Designing a minibinder for a cyanobacterial FHA domain

How does a small protein grip a surface made mostly of loops, where nonpolar side chains lie among positive charges and exposed backbone? This site on an FHA domain-containing protein from Cyanophyceae asks a binder to cover the greasy patches without stranding polar groups away from water.

Target sequence: MITLTLLHPLQPVAVQSWEFRDEPIIKIGRATDNEVVLYSAVVSRHHVEIRKSGIDSWEVVNVGSNGTYVDGEAIEKKIALDGMIVRLAKSGPQILLKIESSTNPEQSDAAIDRGRIRRQPKSAKDTLIS

Starting minibinder, 86 residues: QSLYEAIQELVEEYDLKLVSIKVIPVEEAEKAGLSKEDEKKAKKIVENGEIVVVLAEDEDGEPGGMLFIKVNGRWEFFPFNMKPPQ

The predicted pose of the binder on its target:
């Protein structure tokens, strides 16, 4: 499971979140045909995709001309990591990626609940927006 | 940086067509499409009690919003997720 969280531009707090499980491609952009719609004018209509590349793995793939940034560097394709922050356009909105294992050591397909492991994000407080 | 310079930088950078520029009291931000949470946060940083909401279109006519707030004497772009107006 991957959770995409739109961060507030002024404080390190969530504005909105989207959860995805089995979608092979998660489209993000200003156009309304995206799974995640961001209305800012600096966001390309089709800006970035989160593509599933394995059972618990995704890739961040830039598809927009306005650019996609991780740690201040423009990227074209990058393996998604738990806690990664993706910025759309150089000064645009930020999306926090949270990746949770859909398979635990006990069972892969049994009850889909039970003992939900709290994999706490290590540094939620450290994502400052300034 | 003046308001027009700040807007023009983004218009040129992202190939936008301006539709409207509205200067509104920050207390009216909700009418411009900001959430109540975003309005409260904007109130904490505005210098002059006003925000600027810009509507723009890309070359295919698809709408988008831009929000500017004056901070430290400069007009700064803030990427809030504003729902397009009707």
């Amino acid at each position: 499971m991957i959770t995409l969280t739109l961060l507030h531009p002024l404080q390190p707090v969530a504005v909105q979140s989207w959860e995805f499980r089995d979608e092979p491609i998660i489209k993000i952009g200003r156009a309304t045909d995206n799974e995640v719609v961001l209305y800012s004018a600096v966001v390309s209509r089709h800006h970035v995709e989160i593509r599933k590349s394995g059972i618990d793995s995704w890739e961040v793939v830039n598809v927009g001309s306005n650019g996609t940034y991780v740690d201040g560097e423009a990227i074209e394709k990058k393996i998604a990591l738990d806690g990664m922050i993706v910025r759309l356009a150089k000064s645009g909105p930020q999306i926090l990626l949270k990746i949770e294992s859909s398979t635990n050591p006990e069972q892969s397909d049994a009850a889909i609940d039970r003992g939900r492991i709290r994999r706490q994000p290590k540094s939620a407080k450290d994502t400052l927006i300034s | 940086q003046s308001l027009y310079e700040a807007i023009q930088e983004l218009v040129e950078e992202y190939d936008l067509k301006l539709v409207s520029i509205k200067v509104i009291p920050v207390e009216e931000a909700e009418k411009a499409g900001l959430s109540k949470e975003d309005e409260k946060k904007a109130k904490k940083i505005v210098e002059n009690g006003e925000i600027v909401v810009v509507l723009a279109e890309d070359e295919d006519g698809e709408p988008g919003g831009m929000l500017f707030i004056k901070v430290n004497g400069r007009w700064e772009f803030f990427p809030f997720n504003m729902k397009p107006p009707q």

All structures and binding outcomes here come from computational prediction, not measurement. Each trial makes substitutions in the template, the best binder so far, and is judged against it.

1. With p.Gly64Glu/p.Gly65Trp, predicted affinity is far lower. In the template's third strand, Gly64 grazes target Arg30, Tyr39, Ser40 and Ala41, while Gly65 makes backbone hydrogen bonds to target Tyr39 and Ala41. The variant has no reliable pose, suggesting that added bulk obstructs this close approach.

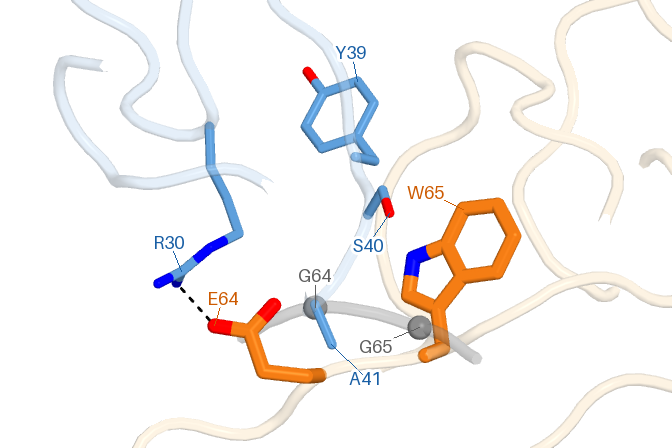
The p.Gly64Glu/p.Gly65Trp substitutions, old residues gray and new orange, with target Arg30, Tyr39, Ser40 and Ala41 in blue. The close-ups each come from a single predicted structure, whose polar contacts are dashed; some don't hold up in repeat predictions, and the text doesn't count them.

2. The pair p.Asp38Leu/p.Asp58Ser leaves predicted affinity about level and is not kept. In helix 2, binder position 38 loses its hydrogen bond to target His8. In strand 2, position 58 trades salt bridges with target Arg30 and Arg45 for a hydrogen bond to Arg30. New hydrogen bonds from binder Tyr14 may compensate.

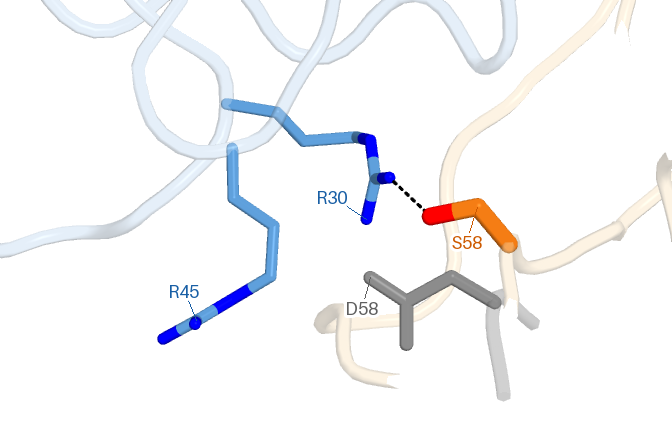
The p.Asp58Ser substitution with target Arg30 and Arg45.

3. Alone, p.Gly64Leu underperforms badly in silico. The light contact with target Arg30 and the Tyr39 loop gives way to an uncertain pose. Binder position 64 probably has too little room for a large side chain, which could also account for trial 1.

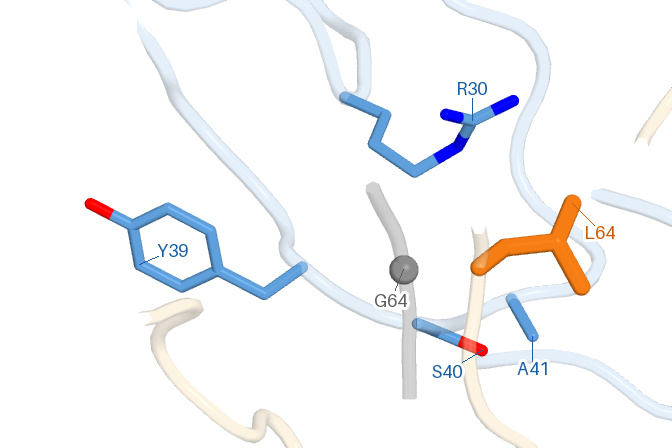
The p.Gly64Leu substitution with target Arg30, Tyr39, Ser40 and Ala41.

4. The p.Tyr14Ser variant is expected to be a weaker binder. From helix 1, the template's Tyr14 rests against target Val42, Asn66 and Ala89. With serine, the binder cannot be placed confidently, perhaps because so short a side chain leaves that patch uncovered.

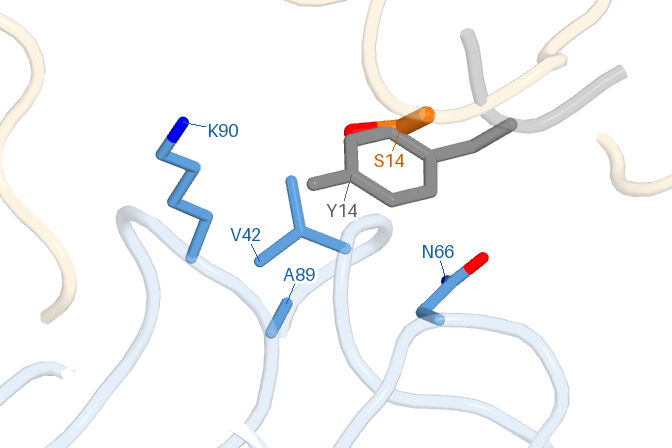
The p.Tyr14Ser substitution with target Val42, Asn66 and Ala89.

5. Combining p.Tyr14Lys/p.Asn81Val is computed to be unfavorable. The binder loses both its Tyr14 ring and loop residue Asn81, which lies against target Leu6 and Leu38 and hydrogen-bonds to the target's Tyr39 backbone. No dependable pose emerges, and the two effects cannot be separated.

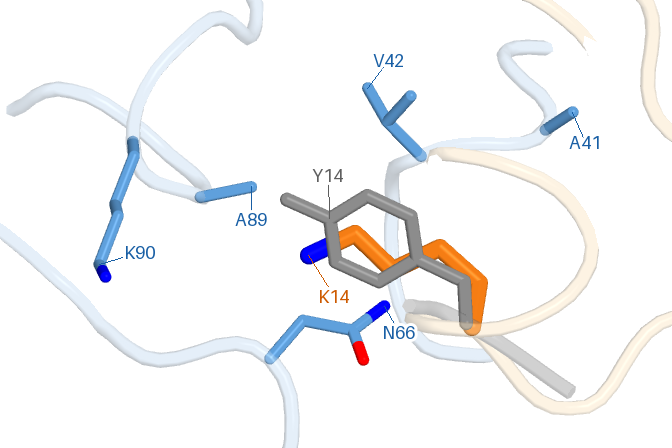
The p.Tyr14Lys substitution with target Val42, Asn66, Ala89 and Lys90.

6. By the model, p.Leu10Val/p.Tyr14Trp is less likely to bind. The template's Leu10, also on helix 1, only brushes target Val42, and the variant's pose is uncertain. Tryptophan may fit the tyrosine's patch poorly, though valine could contribute. The starting design remains the template.

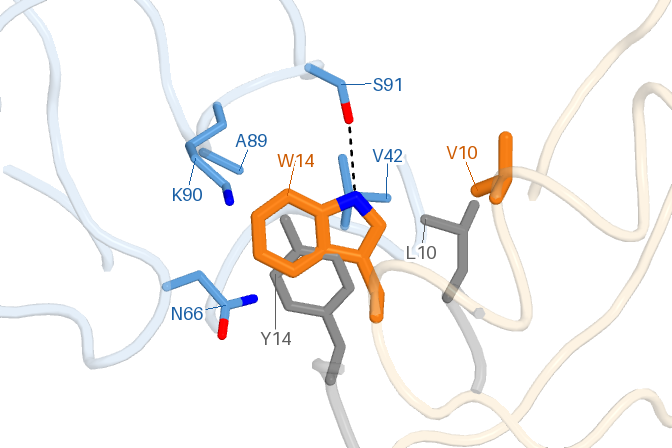
The p.Leu10Val/p.Tyr14Trp substitutions with target Val42, Asn66, Ala89 and Ser91.

7. Together, p.Phe77Ala/p.Asn81Val perform about like the template in silico and are not adopted. In strand 4, binder Ala77 gives up phenylalanine's packing against target Val42 and Ser91, while Val81 retains only target Leu6. Added packing elsewhere, including binder Ile45 against target His8, may offset these losses.

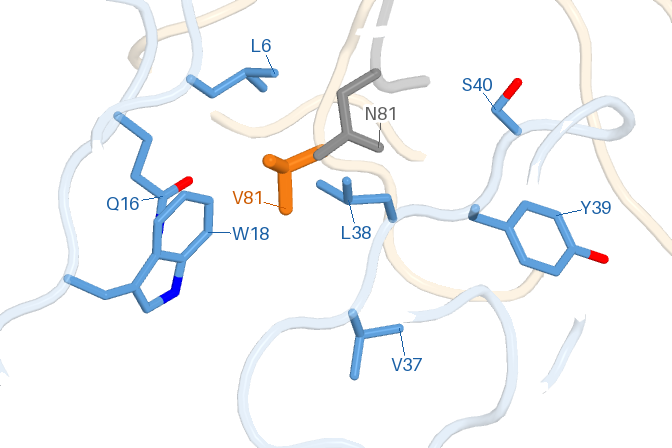
The p.Asn81Val substitution with target Leu6, Leu38 and Tyr39.

8. Predicted affinity hardly moves with p.Met82Leu/p.Lys83Ile, so the template stands. Both binder loop positions originally skim target Tyr39. Leucine now settles against that ring while isoleucine makes no lasting contact, an exchange with no evident net benefit.

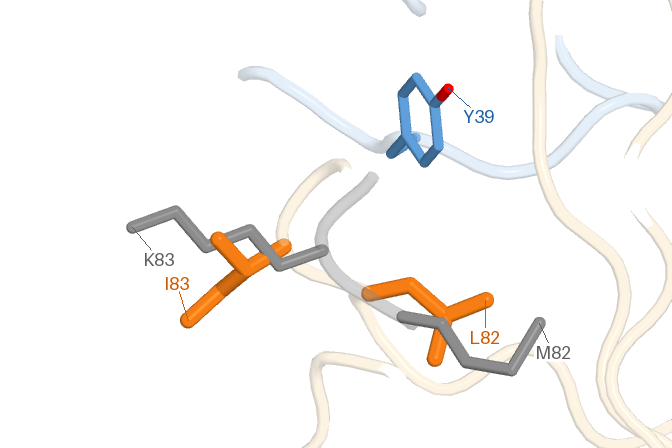
The p.Met82Leu/p.Lys83Ile substitutions with target Tyr39.

9. The p.Ala42Leu/p.Met82Ile variant greatly outperforms the template in silico and replaces it. Before and after, binder position 42 in helix 2 only grazes target Leu10, as position 82 does target Tyr39. The contacts therefore do not explain the gain. Better packing within the binder is possible, but neither substitution can be credited alone.

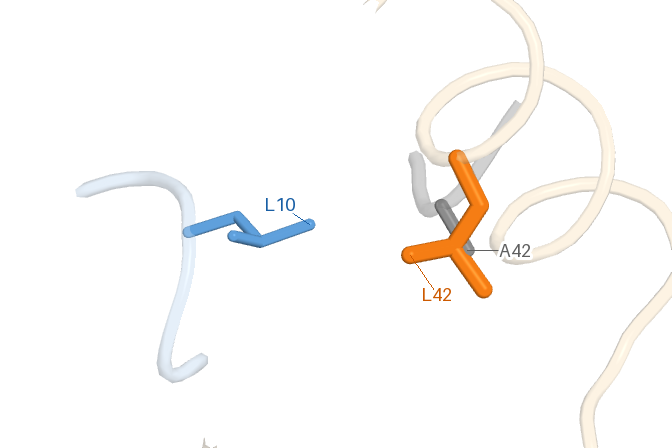
The p.Ala42Leu substitution with target Leu10.

10. With p.Tyr14His/p.Asn81Ile, a much weaker binder is expected. Binder His14 keeps target Val42 but loses Asn66 and Ala89. Binder Ile81 packs and pairs backbones with target Tyr39, leaving Leu6 and Leu38. The pose shifts and binder Gly65 loses its bond to Tyr39, suggesting disruption beyond the substituted positions.

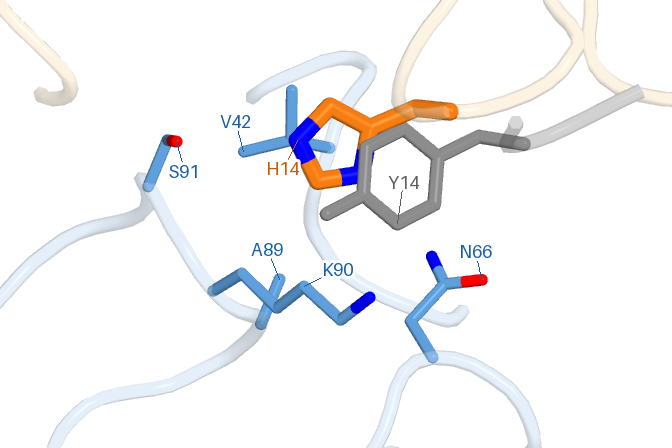
The p.Tyr14His substitution with target Val42, Asn66 and Ala89.

11. By itself, p.Asn81Val sharply lowers predicted affinity. Valine touches target Leu6, Leu38, Tyr39 and Pro93, yet the hydrogen bonds from binder positions 81 and 65 to the Tyr39 backbone disappear. Extra packing apparently cannot replace them here. Trial 7 tolerates this valine alongside p.Phe77Ala in an earlier template, so its cost seems to depend on context.

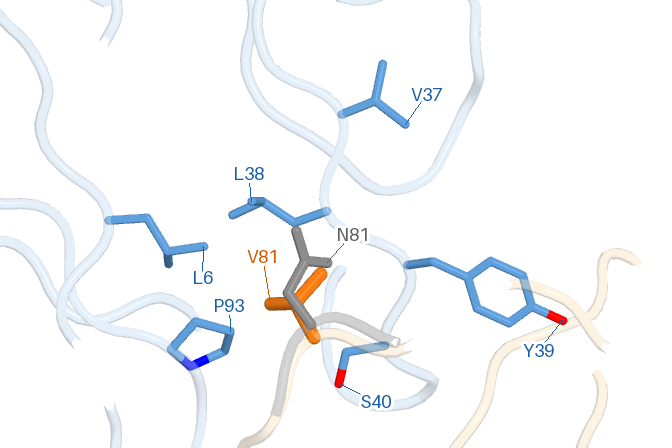
The p.Asn81Val substitution with target Leu6, Leu38, Tyr39 and Pro93.

12. The p.Gly65Pro substitution is computed to be favorable and enters the template. Proline keeps the backbone hydrogen bond with target Ala41. Having no amide hydrogen, it gives up the bond to target Tyr39 and leans against that residue instead. Its ring may also hold the binder's strand in a suitable shape.

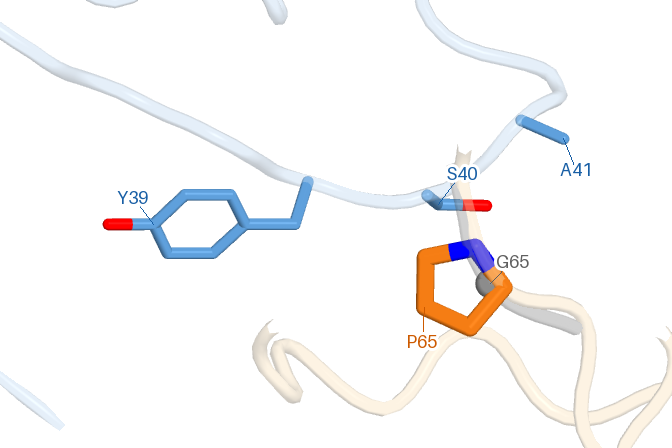
The p.Gly65Pro substitution with target Tyr39, Ser40 and Ala41.

13. Predicted affinity is higher with p.Leu10Glu/p.Lys41Ile, and both are carried forward. Binder Glu10 turns a glancing contact with target Ser91 into a hydrogen bond, and binder Tyr14 also gains bonds to that serine. In helix 2, Ile41 exchanges lysine's hydrogen bond to target Gln11 for broader packing across target His8, Leu10 and Gln11. Either change could supply the gain.

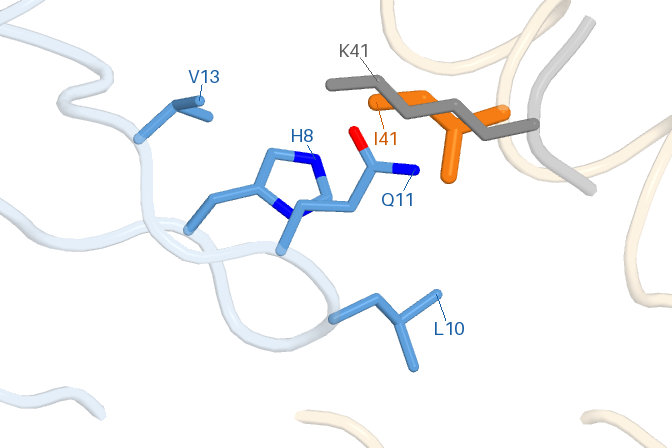
The p.Lys41Ile substitution with target His8, Leu10 and Gln11.

14. The model finds p.Leu16Asp/p.Ile45Gly far less likely to bind. Binder loop position 16 swaps packing against target Ala41 for a salt bridge with target Arg30. Binder positions 45 and 41 both release target Leu10. The new charge pair apparently cannot repay the lost nonpolar contact, and glycine may also loosen helix 2.

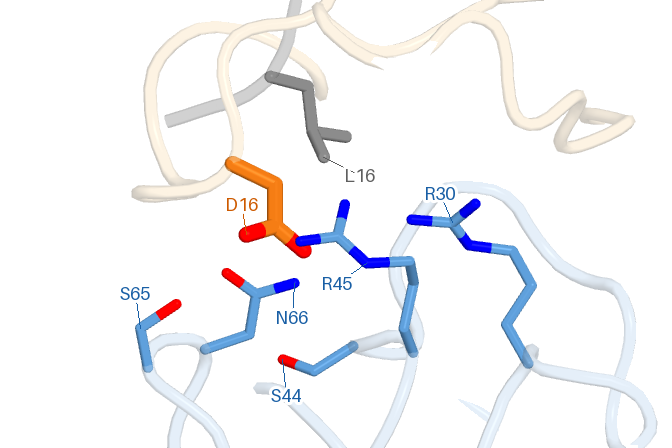
The p.Leu16Asp substitution with target Arg30 and Arg45, the old binder overlaid on the new pose.

15. The pair p.Phe77Met/p.Pro84Ile is computed to be roughly neutral and is not retained. Methionine, long and flexible, reaches target Val42 and Ser91 as phenylalanine does. Binder loop position 84 loses its contact with target Tyr39, which seems dispensable in this combination.

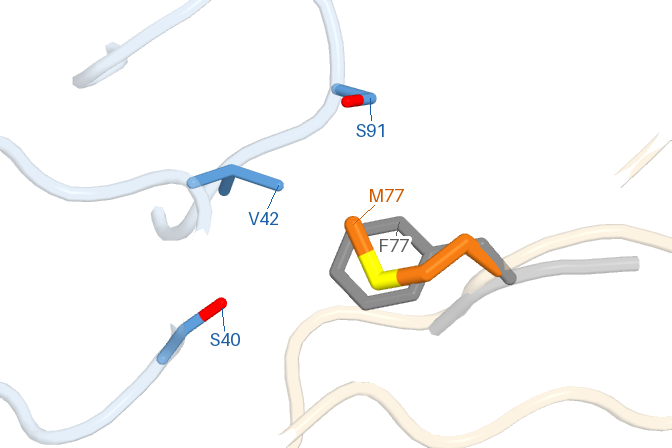
The p.Phe77Met substitution with target Ser40, Val42 and Ser91.

16. In silico, p.Ile41Asn/p.Pro79Val underperforms. Binder Asn41 leaves target Leu10 and merely brushes His8 and Gln11. Binder loop residue Val79 keeps target Gly92 and Pro93 but loses Pro9, and binder Asn81 loses its bond to target Tyr39. These losses plausibly outweigh a new salt bridge from binder Glu13 to target Lys90.

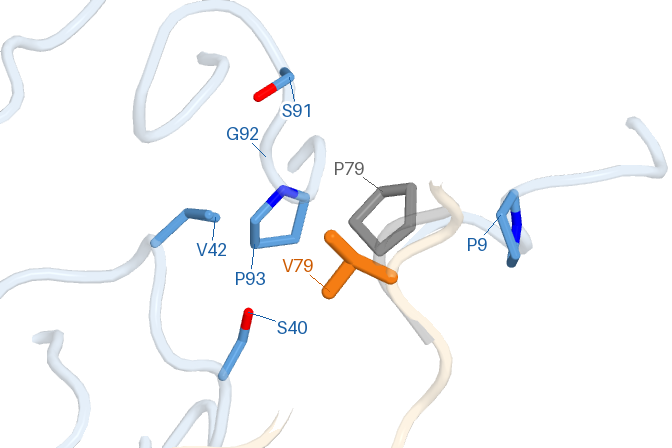
The p.Pro79Val substitution with target Pro9, Gly92 and Pro93.

17. With p.Phe77Val, predicted affinity is much lower. Valine loses target Val42 and scarcely reaches target Ser91, so it may be too short for this template. Size cannot be a universal rule, however, since the still smaller alanine is tolerated in the different setting of trial 7.

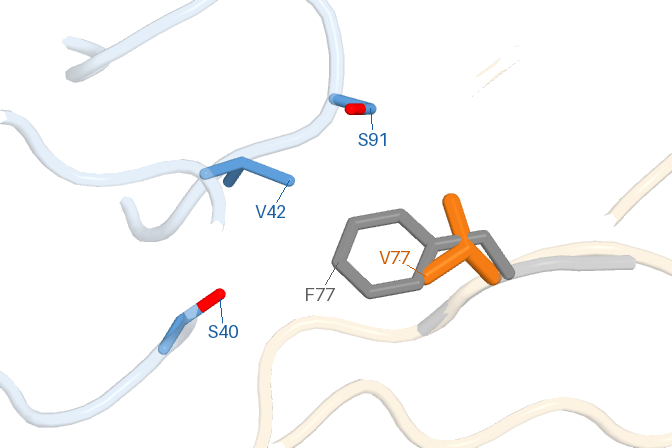
The p.Phe77Val substitution with target Ser40, Val42 and Ser91.

18. The p.Phe80His variant is expected to be a far weaker binder. The template's loop residue Phe80 spans target His8, Pro9 and Leu10, whereas histidine holds only Pro9. Binder Ile41 also loses target Leu10, suggesting that a smaller, more polar ring cannot sustain this cluster.

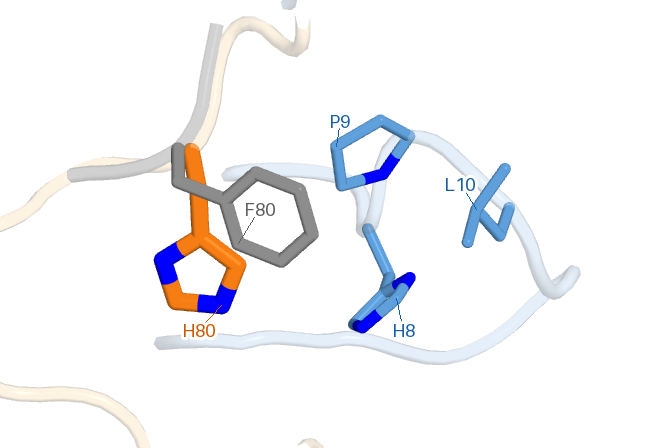
The p.Phe80His substitution with target His8, Pro9 and Leu10.

The best design overall is the template from trial 13, carrying p.Leu10Glu/p.Lys41Ile/p.Ala42Leu/p.Gly65Pro/p.Met82Ile. Its predicted affinity is far higher than the starting design's, and its interface is modelled with confidence.

Final sequence: QSLYEAIQEEVEEYDLKLVSIKVIPVEEAEKAGLSKEDEKILKKIVENGEIVVVLAEDEDGEPGPMLFIKVNGRWEFFPFNIKPPQ

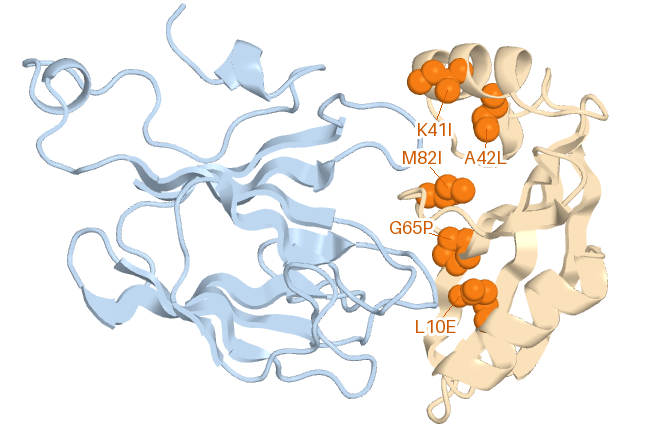
The final complex, target pale blue and binder pale orange, with side chains that differ from the start as orange spheres.

The predictions favor a binder that approaches the target's Tyr39 to Ala41 backbone closely, using glycine at 64, proline at 65 and a hydrogen-bonding asparagine at 81. They favor nonpolar cover for the target's His8 to Gln11 loop from binder Ile41, Ile45, Pro79 and Phe80. Around target Val42 and Ser91, they prefer binder Tyr14 and a long nonpolar side chain, phenylalanine or methionine, at 77. Binder Leu42 with Ile82, and Glu10 with Ile41, are supported as pairs. Acidic binder residues face target Arg30 and Arg45, although those salt bridges appear replaceable.

By the same predictions, the things to avoid in the binder are bulk at 64, replacing Tyr14, valine alone at 77 or 81, histidine at 80, and stripping nonpolar contacts in exchange for a salt bridge.